# Fitting a nanobody to a Streptomyces helix-turn-helix regulator

This site asks a binder to cover exposed hydrophobic side chains while accommodating the charges and backbone polar groups scattered among them. It is a mostly helical surface on the target, a helix-turn-helix transcriptional regulator from Streptomyces. The binder is a 120-residue nanobody.

Target sequence: MRPSASPYCPYCKLGEPERWDNETEWIRQGFLRIPDLTDRELEMFKEMTCGPSNEELGKRLGMTVRTVKFHLENMRGKLGGLSRVQTCLLAVHHRIATCPAGHV

Starting binder: DVQLVESGGGLVQAGGSLRLSCAASGFTFSDYLMYWGRQAPGKGREWVSFINFRSIMIAYASSVKGRFTISRDNAKNTLYLQMNNLKPEDTALYYCAKYSRSPSGRRSSWGQGTQVTVSS

This is the structural model for those sequences.
Amino acid sequence: MRPSASPYCPYCKLGEPERWDNETEWIRQGFLRIPDLTDRELEMFKEMTCGPSNEELGKRLGMTVRTVKFHLENMRGKLGGLSRVQTCLLAVHHRIATCPAGHV
Amino acid sequence: DVQLVESGGGLVQAGGSLRLSCAASGFTFSDYLMYWGRQAPGKGREWVSFINFRSIMIAYASSVKGRFTISRDNAKNTLYLQMNNLKPEDTALYYCAKYSRSPSGRRSSWGQGTQVTVSS
């Protein structure tokens, strides 16, 4: 079951769009740019939910580590200059937001 | 068979407001993330807002935040964009898009768009 919107959550102290925007704005801005990823960049992005190494990405995607670095750099730039960790976190948010059943 | 039909555009003076609508058919609207994008003459496409199925994850481009409000009505298969305090730089063809989850489906349908022209 997907969570409902809540006006305020005492545990995370979020509940209004303006407050959430101040703390998580990079996620929303990254989300707006996901449609600009190429097919290959999106394929790699979707594999980042578990925080894989460049070697692991290369093995999963059939790429050299050099090619992984190239795509990752381009992807991160398109997504707003995100760090690697932020990119992995964005990938988790993307999976949550695109799976109607809420799988992570 | 996916159809997205935008409406509500027009000519408006700076400072004015418009409400865009996007009528969706040919897919289960309530299962998909929806985006509003725009394209000004001679410029690249810009995504200005998105909204997820439950209307709890919403984002705006910095150029429109505070002025535009995205919403959806899943019972009516309709996506909306309320645009307030319009500026000449908001002049563009506005279109809605269904987000595709896969590379082969990234050729998401979008409509022909609705023109918004903001005079100074």

All structures and outcomes here are computed, with no experimental confirmation. Residues are numbered sequentially along each chain rather than by an antibody scheme. Each step is made on the best design so far and compared with it.

## 1. Ile56→Ala

In the computational screen, Ile56→Ala is predicted to leave binding about the same. Neither side chain makes a lasting contact with the target from this CDR2 position, which probably explains why trimming it matters little. The starting design is retained.

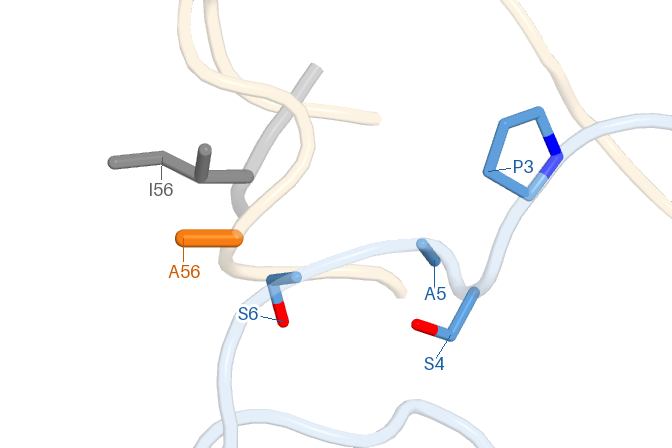
Ile56→Ala, with the old side chain in gray, the new one in orange and target Pro3, Ser4, Ala5 and Ser6 in blue. The close-ups each come from a single predicted structure, whose polar contacts are dashed; the text follows the consensus of the predictions, so the two can differ.

## 2. Ala59→Gln/Pro103→Lys

The expectation is that Ala59→Gln/Pro103→Lys weakens binding. Beforehand, Ala59 in CDR2 rests against target Arg28 and Leu32, and Pro103 in CDR3 against target Asp39. The variant cannot be placed reliably on the target, so its contacts are unknown. Neither mutation can be blamed alone, and both are dropped.

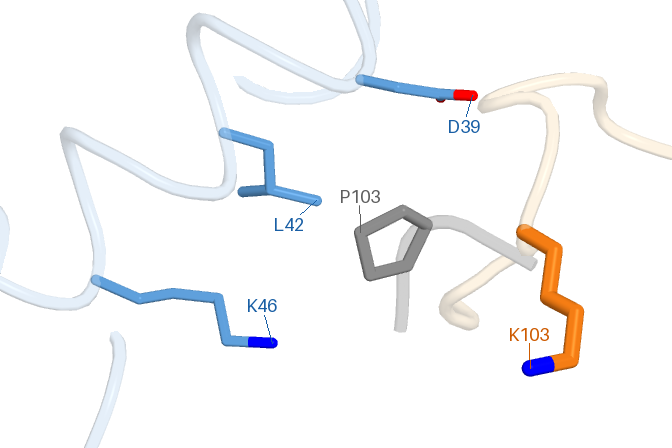
Pro103→Lys with target Asp39, Leu42 and Lys46, the variant superimposed on the earlier design's pose.

## 3. Leu33→Ile

Bearing Leu33→Ile, the binder is predicted to bind about as strongly as before. Both isomers reach from CDR1 to target Phe31 and Ala97, as suits their similar size and hydrophobicity. A new hydrogen bond from binder Arg101 to target Thr98 brings no evident benefit, and leucine stays.

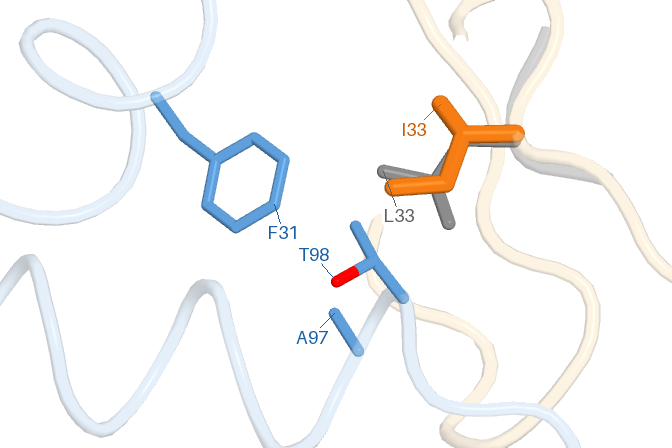
Leu33→Ile beside target Phe31, Ala97 and Thr98.

## 4. Phe53→Tyr

The model predicts that Phe53→Tyr weakens the interface. Phe53 in CDR2 lies along target Ala97, Thr98, Cys99 and Pro100. Tyrosine adds only a hydroxyl, but the variant's placement is too uncertain for contacts to explain the result. The mutation is not kept.

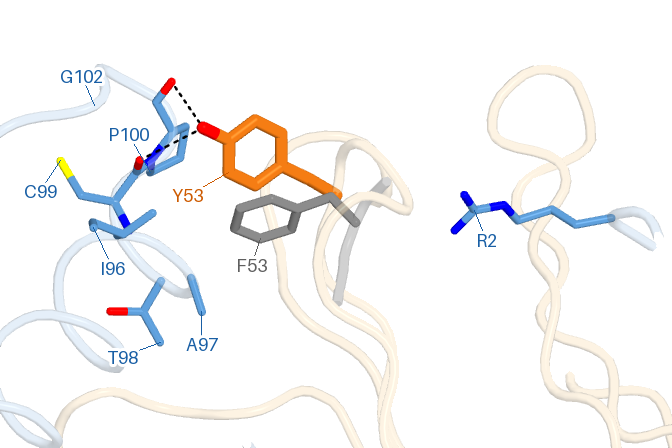
Phe53→Tyr with target Arg2, Gly102 and the stretch from Ile96 to Pro100.

## 5. Leu33→Ala

The screen predicts stronger binding for Leu33→Ala. Leucine's contacts with target Phe31 and Ala97 disappear, and alanine only grazes target Thr98. However, binder Asn52 and Met57 now both meet target Ala97, while binder Arg101 comes near the similarly charged target Arg95.

Since isoleucine makes no difference here, a reasonable inference is that removing bulk lets CDR2 settle against the target. Ala33 is carried forward.

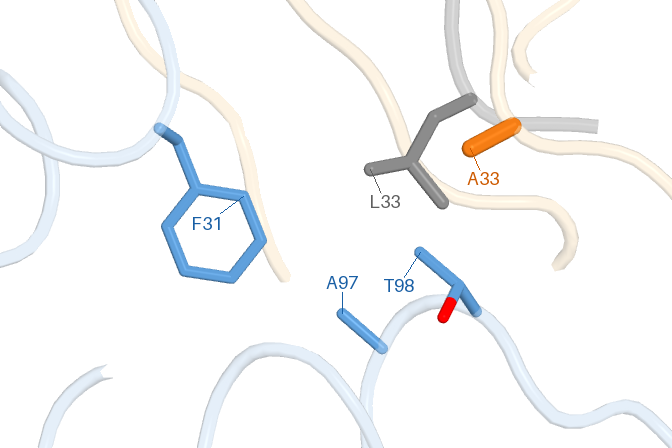
Leu33→Ala beside target Phe31, Ala97 and Thr98.

## 6. Arg101→Thr

Arg101→Thr is expected to strengthen binding. The CDR3 arginine touches target His94 and Thr98 and hydrogen-bonds through its backbone to target Lys46, but it also holds a positive charge near target Arg95. Threonine instead contacts target Leu42 and Lys46, with a hydrogen bond to the lysine. A compact, neutral residue plausibly relieves repulsion in this basic neighbourhood. Thr101 joins Ala33 in the best design so far.

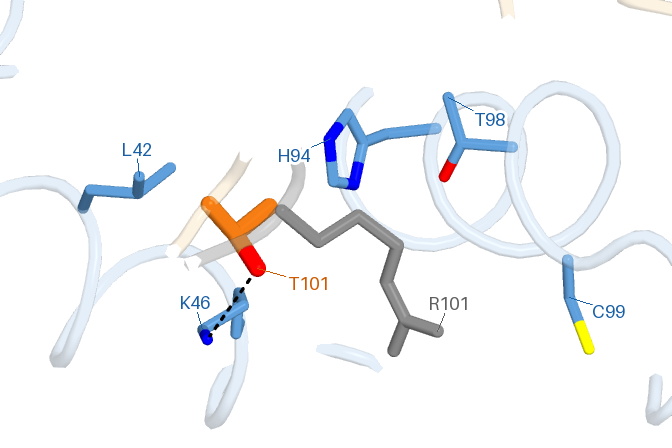
Arg101→Thr among target Leu42, Lys46, His94 and Thr98.

## 7. Tyr35→Arg

With Tyr35→Arg, the binder is predicted to bind far less strongly. Tyr35 in CDR1 covers target Phe31, Leu32 and Pro35 and hydrogen-bonds to the backbone of that phenylalanine. Arginine preserves the bond but packs only against the proline, and binder Tyr99 loses target Ile34. The likely cost is placing a charge against a hydrophobic patch. Tyrosine stays.

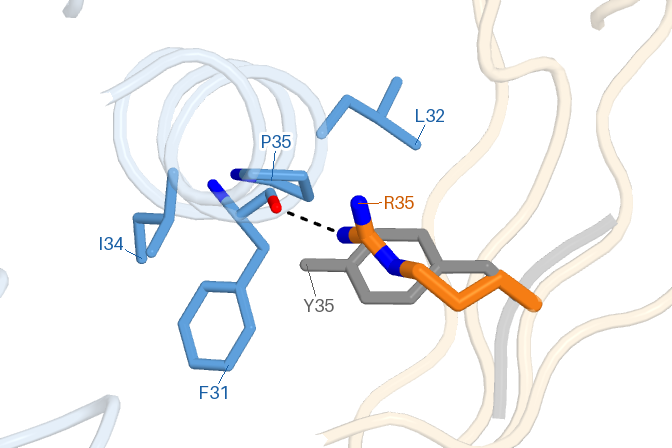
Tyr35→Arg with target Phe31, Leu32, Ile34 and Pro35.

## 8. Ala59→Val

In the model, Ala59→Val greatly weakens the interface. Valine touches target Arg28 and Leu32 just as alanine does, but contacts elsewhere change. Binder Tyr35 stops packing against target Phe31, and binder Asn52 and Tyr60 lose hydrogen bonds to target Ala97 and Gln29, respectively.

Binder Phe50 gains target Ala97 and binder Lys65 forms a salt bridge with target Asp21, without making up the difference. The branched side chain probably nudges a close-fitting surface out of register. Alanine stays.

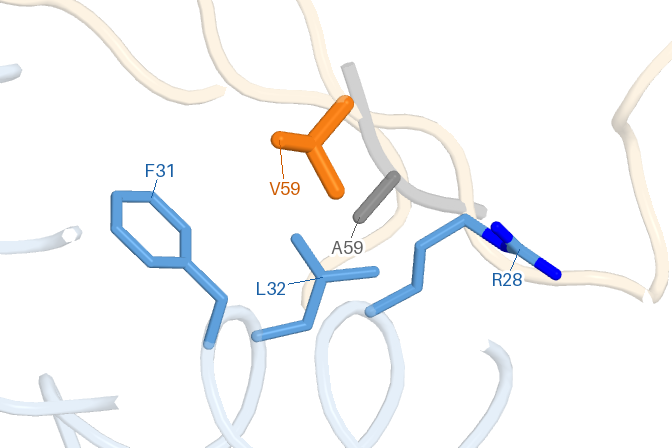
Ala59→Val beside target Arg28, Phe31 and Leu32.

## 9. Thr101→Pro/Arg106→Lys

In the screen, Thr101→Pro/Arg106→Lys leaves predicted binding roughly unchanged. Proline replaces threonine's contacts with a backbone hydrogen bond to target Lys46. Arg106 in CDR3 bonds to the backbone of target Pro35 and Leu37, pairs with target Asp39 and touches target Leu42, whereas lysine finds no stable partner. The contacts do not explain why losing so much costs so little. Neither mutation is adopted.

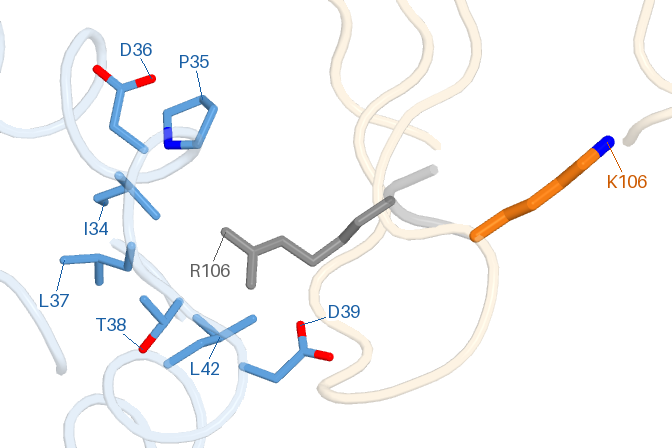
Arg106→Lys with target Pro35, Leu37, Asp39 and Leu42.

## 10. Tyr35→Trp/Tyr99→His

The expected effect of Tyr35→Trp/Tyr99→His is much weaker binding. Tryptophan still covers target Phe31, Leu32 and Pro35 but lacks tyrosine's hydrogen bond. In CDR3, histidine keeps the bond to target His94 and the packing against it and target Thr98, yet no longer reaches target Ile34.

Binder Arg106 also loses target Leu42, and binder Arg107 its salt bridge with target Asp39. Either altered ring could be disturbing the fit, and both mutations are dropped.

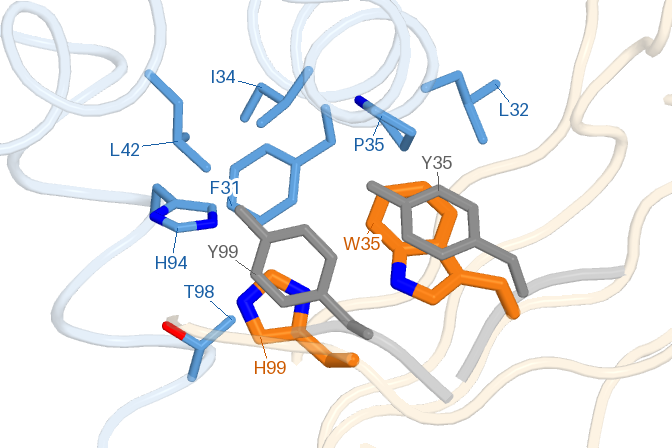
Tyr35→Trp/Tyr99→His with target Phe31, Leu32, Ile34, Pro35, His94 and Thr98.

## 11. Phe50→Leu/Arg106→Pro

Carrying Phe50→Leu/Arg106→Pro, the binder is predicted to hold the target far more weakly. Leucine in CDR2 keeps target Phe31 and adds target Leu32. Proline gives up arginine's hydrogen bonds and salt bridge and merely brushes target Leu37. Binder Tyr35, Thr101 and Pro103 lose packing against target Phe31, Lys46 and Asp39, respectively.

Since lysine at 106 is tolerated in step 9, proline's backbone restriction or the missing ring at 50 seems a likelier cause than the lost arginine contacts. The pair is discarded.

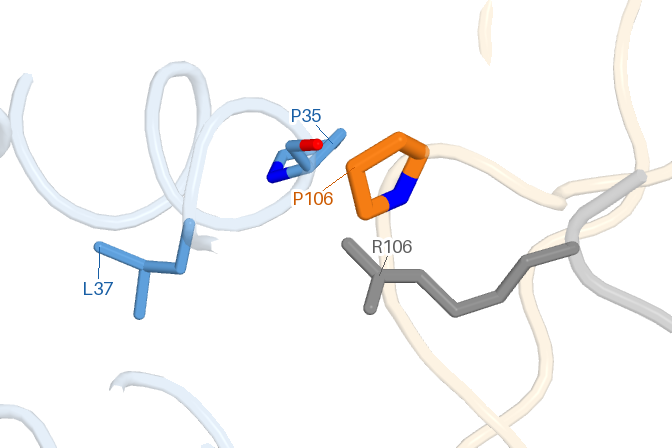
Arg106→Pro with target Pro35 and Leu37, the old binder superimposed on the new pose.

## 12. Met57→Ile/Thr101→Glu

The modelled interface is weaker with Met57→Ile/Thr101→Glu. Isoleucine retains methionine's contacts with target Phe31 and Ala97, while glutamate forms a salt bridge with target Lys46 and leaves target Leu42. Elsewhere, binder Phe50 gains target Ala97, but binder Asn52 loses its hydrogen bond to that residue. Binder Tyr35 and Tyr99 lose packing against target Phe31 and Ile34, respectively.

These losses may outweigh the new charge pair, though either mutation could cause them. Neither is kept.

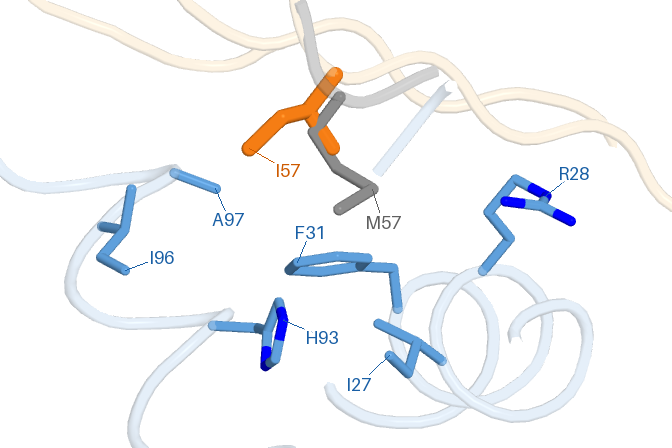
Met57→Ile among target Ile27, Phe31, His93, Ile96 and Ala97.

## 13. Asn52→Asp/Ser108→Ile

The screen predicts that Asn52→Asp/Ser108→Ile strengthens binding. Aspartate in CDR2 stays against target Ala97 but loses asparagine's hydrogen bond to its backbone. Isoleucine in CDR3 reaches target Pro35, where serine has no consistent contact.

Binder Thr101 gains a backbone hydrogen bond to target Lys46, and binder Arg107 bonds to the backbone of target Leu37 and touches target Leu42. Binder Met57, Thr101 and Pro103 release target Ala97, Leu42 and Asp39, respectively. Extra hydrophobic cover and a resettled CDR3 may explain the gain, but the credit belongs to the pair. Both mutations are carried forward.

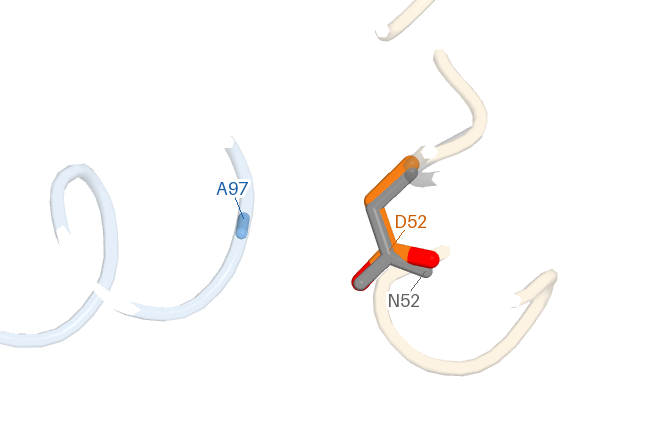
Asn52→Asp beside target Ala97.

## 14. Thr101→Pro

Thr101→Pro is expected to leave binding much as it is. Proline keeps the backbone hydrogen bond to target Lys46 and trades packing on that lysine for target His94 and Thr98. Binder Phe50 picks up target Ala97, and binder Met57 target Ile27. As in step 9, either compact, neutral residue appears to serve. Threonine stays.

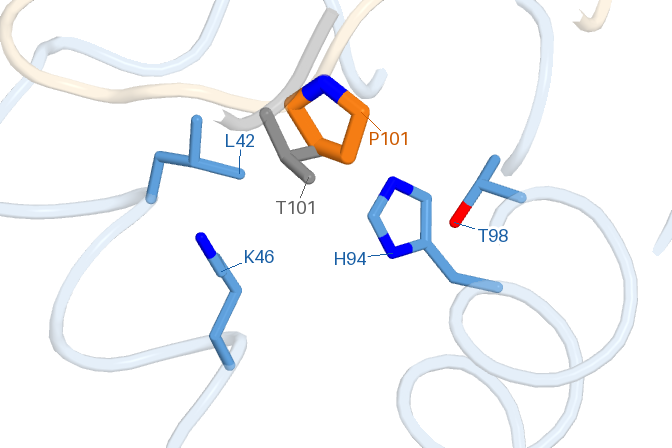
Thr101→Pro among target Leu42, Lys46, His94 and Thr98.

## 15. Phe53→Tyr

Bearing Phe53→Tyr, this binder has about the same predicted affinity. The ring keeps target Ala97, Cys99 and Pro100, loses target Thr98 and adds a hydrogen bond to the cysteine's backbone. The contrast with step 4 suggests that tolerance of the hydroxyl depends on the rest of the binder. Phenylalanine is retained.

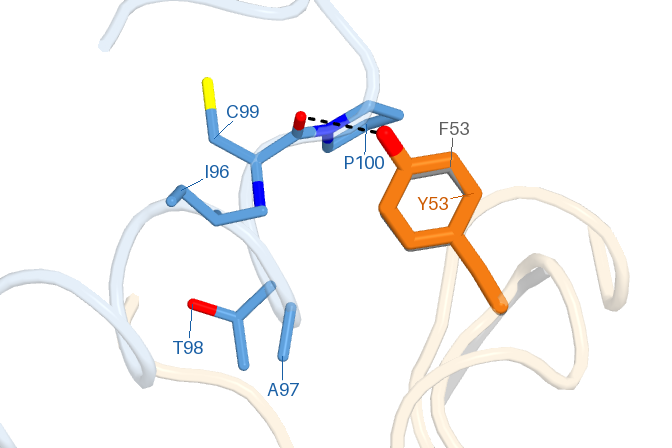
Phe53→Tyr along the target stretch from Ile96 to Pro100.

## 16. Tyr99→Leu

The model predicts a weaker interface for Tyr99→Leu. Tyrosine spans target Ile34, His94 and Thr98 and hydrogen-bonds to the histidine, whereas leucine touches only target Pro35. Binder Thr101 lets go of target Lys46 and binder Tyr35 loses packing against target Phe31, although binder Trp47 gains a hydrogen bond to target Asp36. Leucine seems to lack the reach and polar tip needed to bridge these helices. Tyrosine stays.

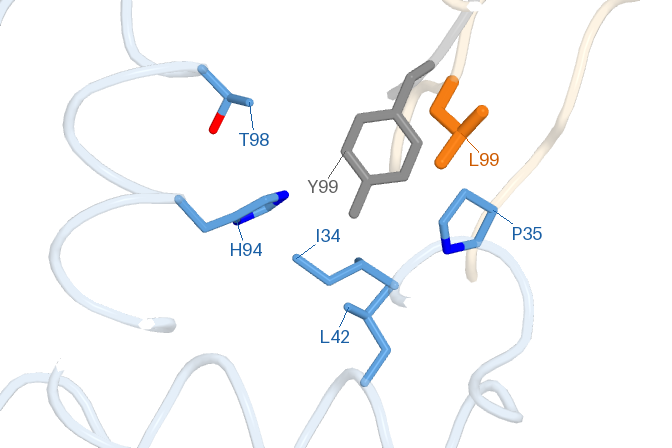
Tyr99→Leu with target Ile34, Pro35, His94 and Thr98.

## 17. Tyr99→Arg/Arg107→Tyr

In the screen, Tyr99→Arg/Arg107→Tyr is predicted to weaken binding. Arginine at 99 abandons tyrosine's partners, bonding to the backbone of target Pro35 and touching target Leu42. Tyrosine at 107 keeps none of arginine's contacts with target Leu37, Asp39 and Leu42.

Binder Trp47 and Arg106 gain target Asp36 and Asp39, respectively, while binder Tyr35 loses packing against target Phe31 and binder Thr101 its bond to target Lys46. Either mutation could account for the decline, and both are dropped.

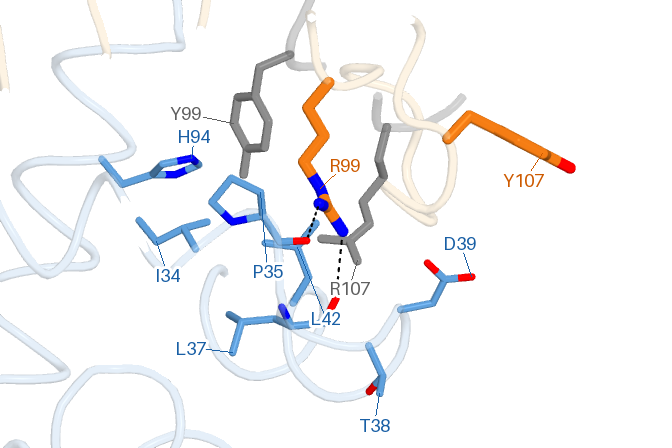
Tyr99→Arg/Arg107→Tyr with target Ile34, Pro35, Leu37, Asp39, Leu42 and His94.

## 18. Tyr35→Leu

The expectation is that Tyr35→Leu leaves binding about the same. Leucine keeps only target Pro35, giving up target Phe31 and Leu32 along with the hydrogen bond. Other gains may compensate: binder Trp47 bonds to target Asp36, binder Tyr99 reaches target Pro35, and binder Thr101 regains target Leu42. Taken with step 7, this suggests that an uncharged side chain that fits matters more than the hydrogen bond. The best design so far is unchanged.

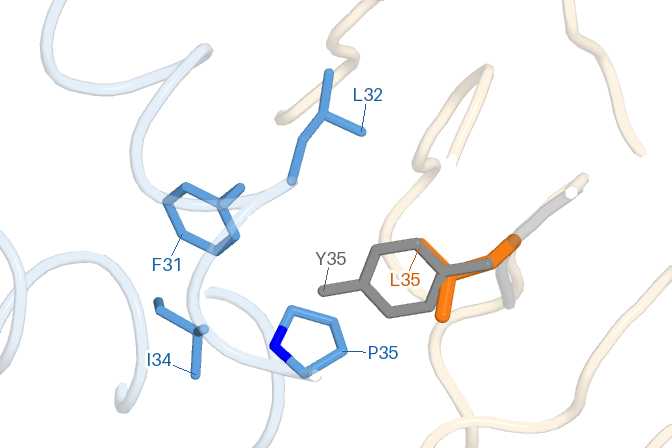
Tyr35→Leu with target Phe31, Leu32, Ile34 and Pro35.

## 19. Asp31→Val/Tyr35→Trp

With Asp31→Val/Tyr35→Trp, the binder is predicted to bind far less strongly. Valine in CDR1 touches target Pro100 as aspartate does, while tryptophan keeps only target Pro35. Binder Tyr99 leaves target His94 and Thr98 for target Pro35 and Leu42, and binder Trp47 bonds to target Asp36. Together with step 10, this suggests that tryptophan is too bulky at 35, although it is never tested alone. Neither mutation is kept.

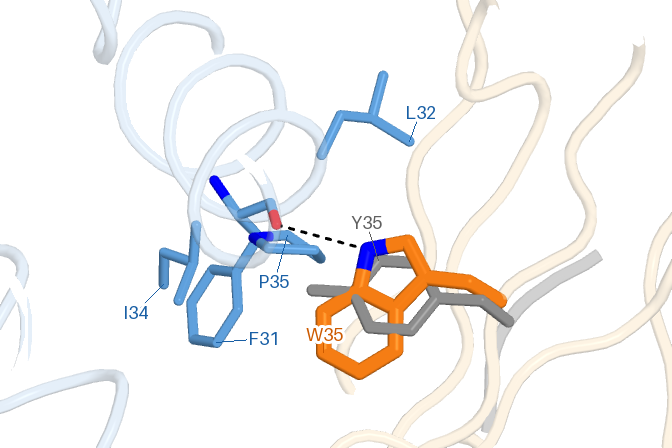
Tyr35→Trp with target Phe31, Leu32, Ile34 and Pro35.

## What this target wants from a binder

The best design overall comes from step 13. It carries Leu33→Ala/Asn52→Asp/Arg101→Thr/Ser108→Ile and is predicted to bind far better than the start, with a confidently modelled interface.

Final binder: DVQLVESGGGLVQAGGSLRLSCAASGFTFSDYAMYWGRQAPGKGREWVSFIDFRSIMIAYASSVKGRFTISRDNAKNTLYLQMNNLKPEDTALYYCAKYSTSPSGRRISWGQGTQVTVSS

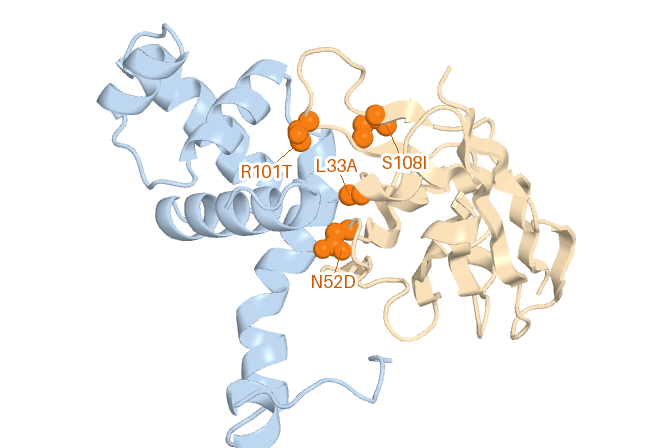
The final complex, with the target in pale blue, the binder in pale orange and side chains that differ from the start as orange spheres.

The predictions favor hydrophobic cover over target Phe31, Leu32 and Pro35, supplied by binder Tyr35, Trp47, Phe50, Met57 and Ile108. Leucine is also tolerated at 35, and Ile108 is supported only in combination with Asp52. Binder Tyr99 bridges target Ile34 and His94, while binder Phe53 lies along target Ala97 to Pro100 and gains nothing from a hydroxyl.

Around these larger side chains, the predictions favor alanine at binder positions 33 and 59, and a compact, neutral threonine or proline at 101. Binder Lys65 and Arg107 provide modelled salt bridges to target Glu25 and Asp39, though neither is tested alone.

On the binder, the predictions argue against arginine at 35 or 101, added bulk at 59 and leucine at 99. Tryptophan at 35 and the other replacements tried for Tyr99 also look unfavorable, on the evidence of paired mutations only. Overall, they favor preserving the fit of neighbouring residues over adding an isolated hydrogen bond or salt bridge.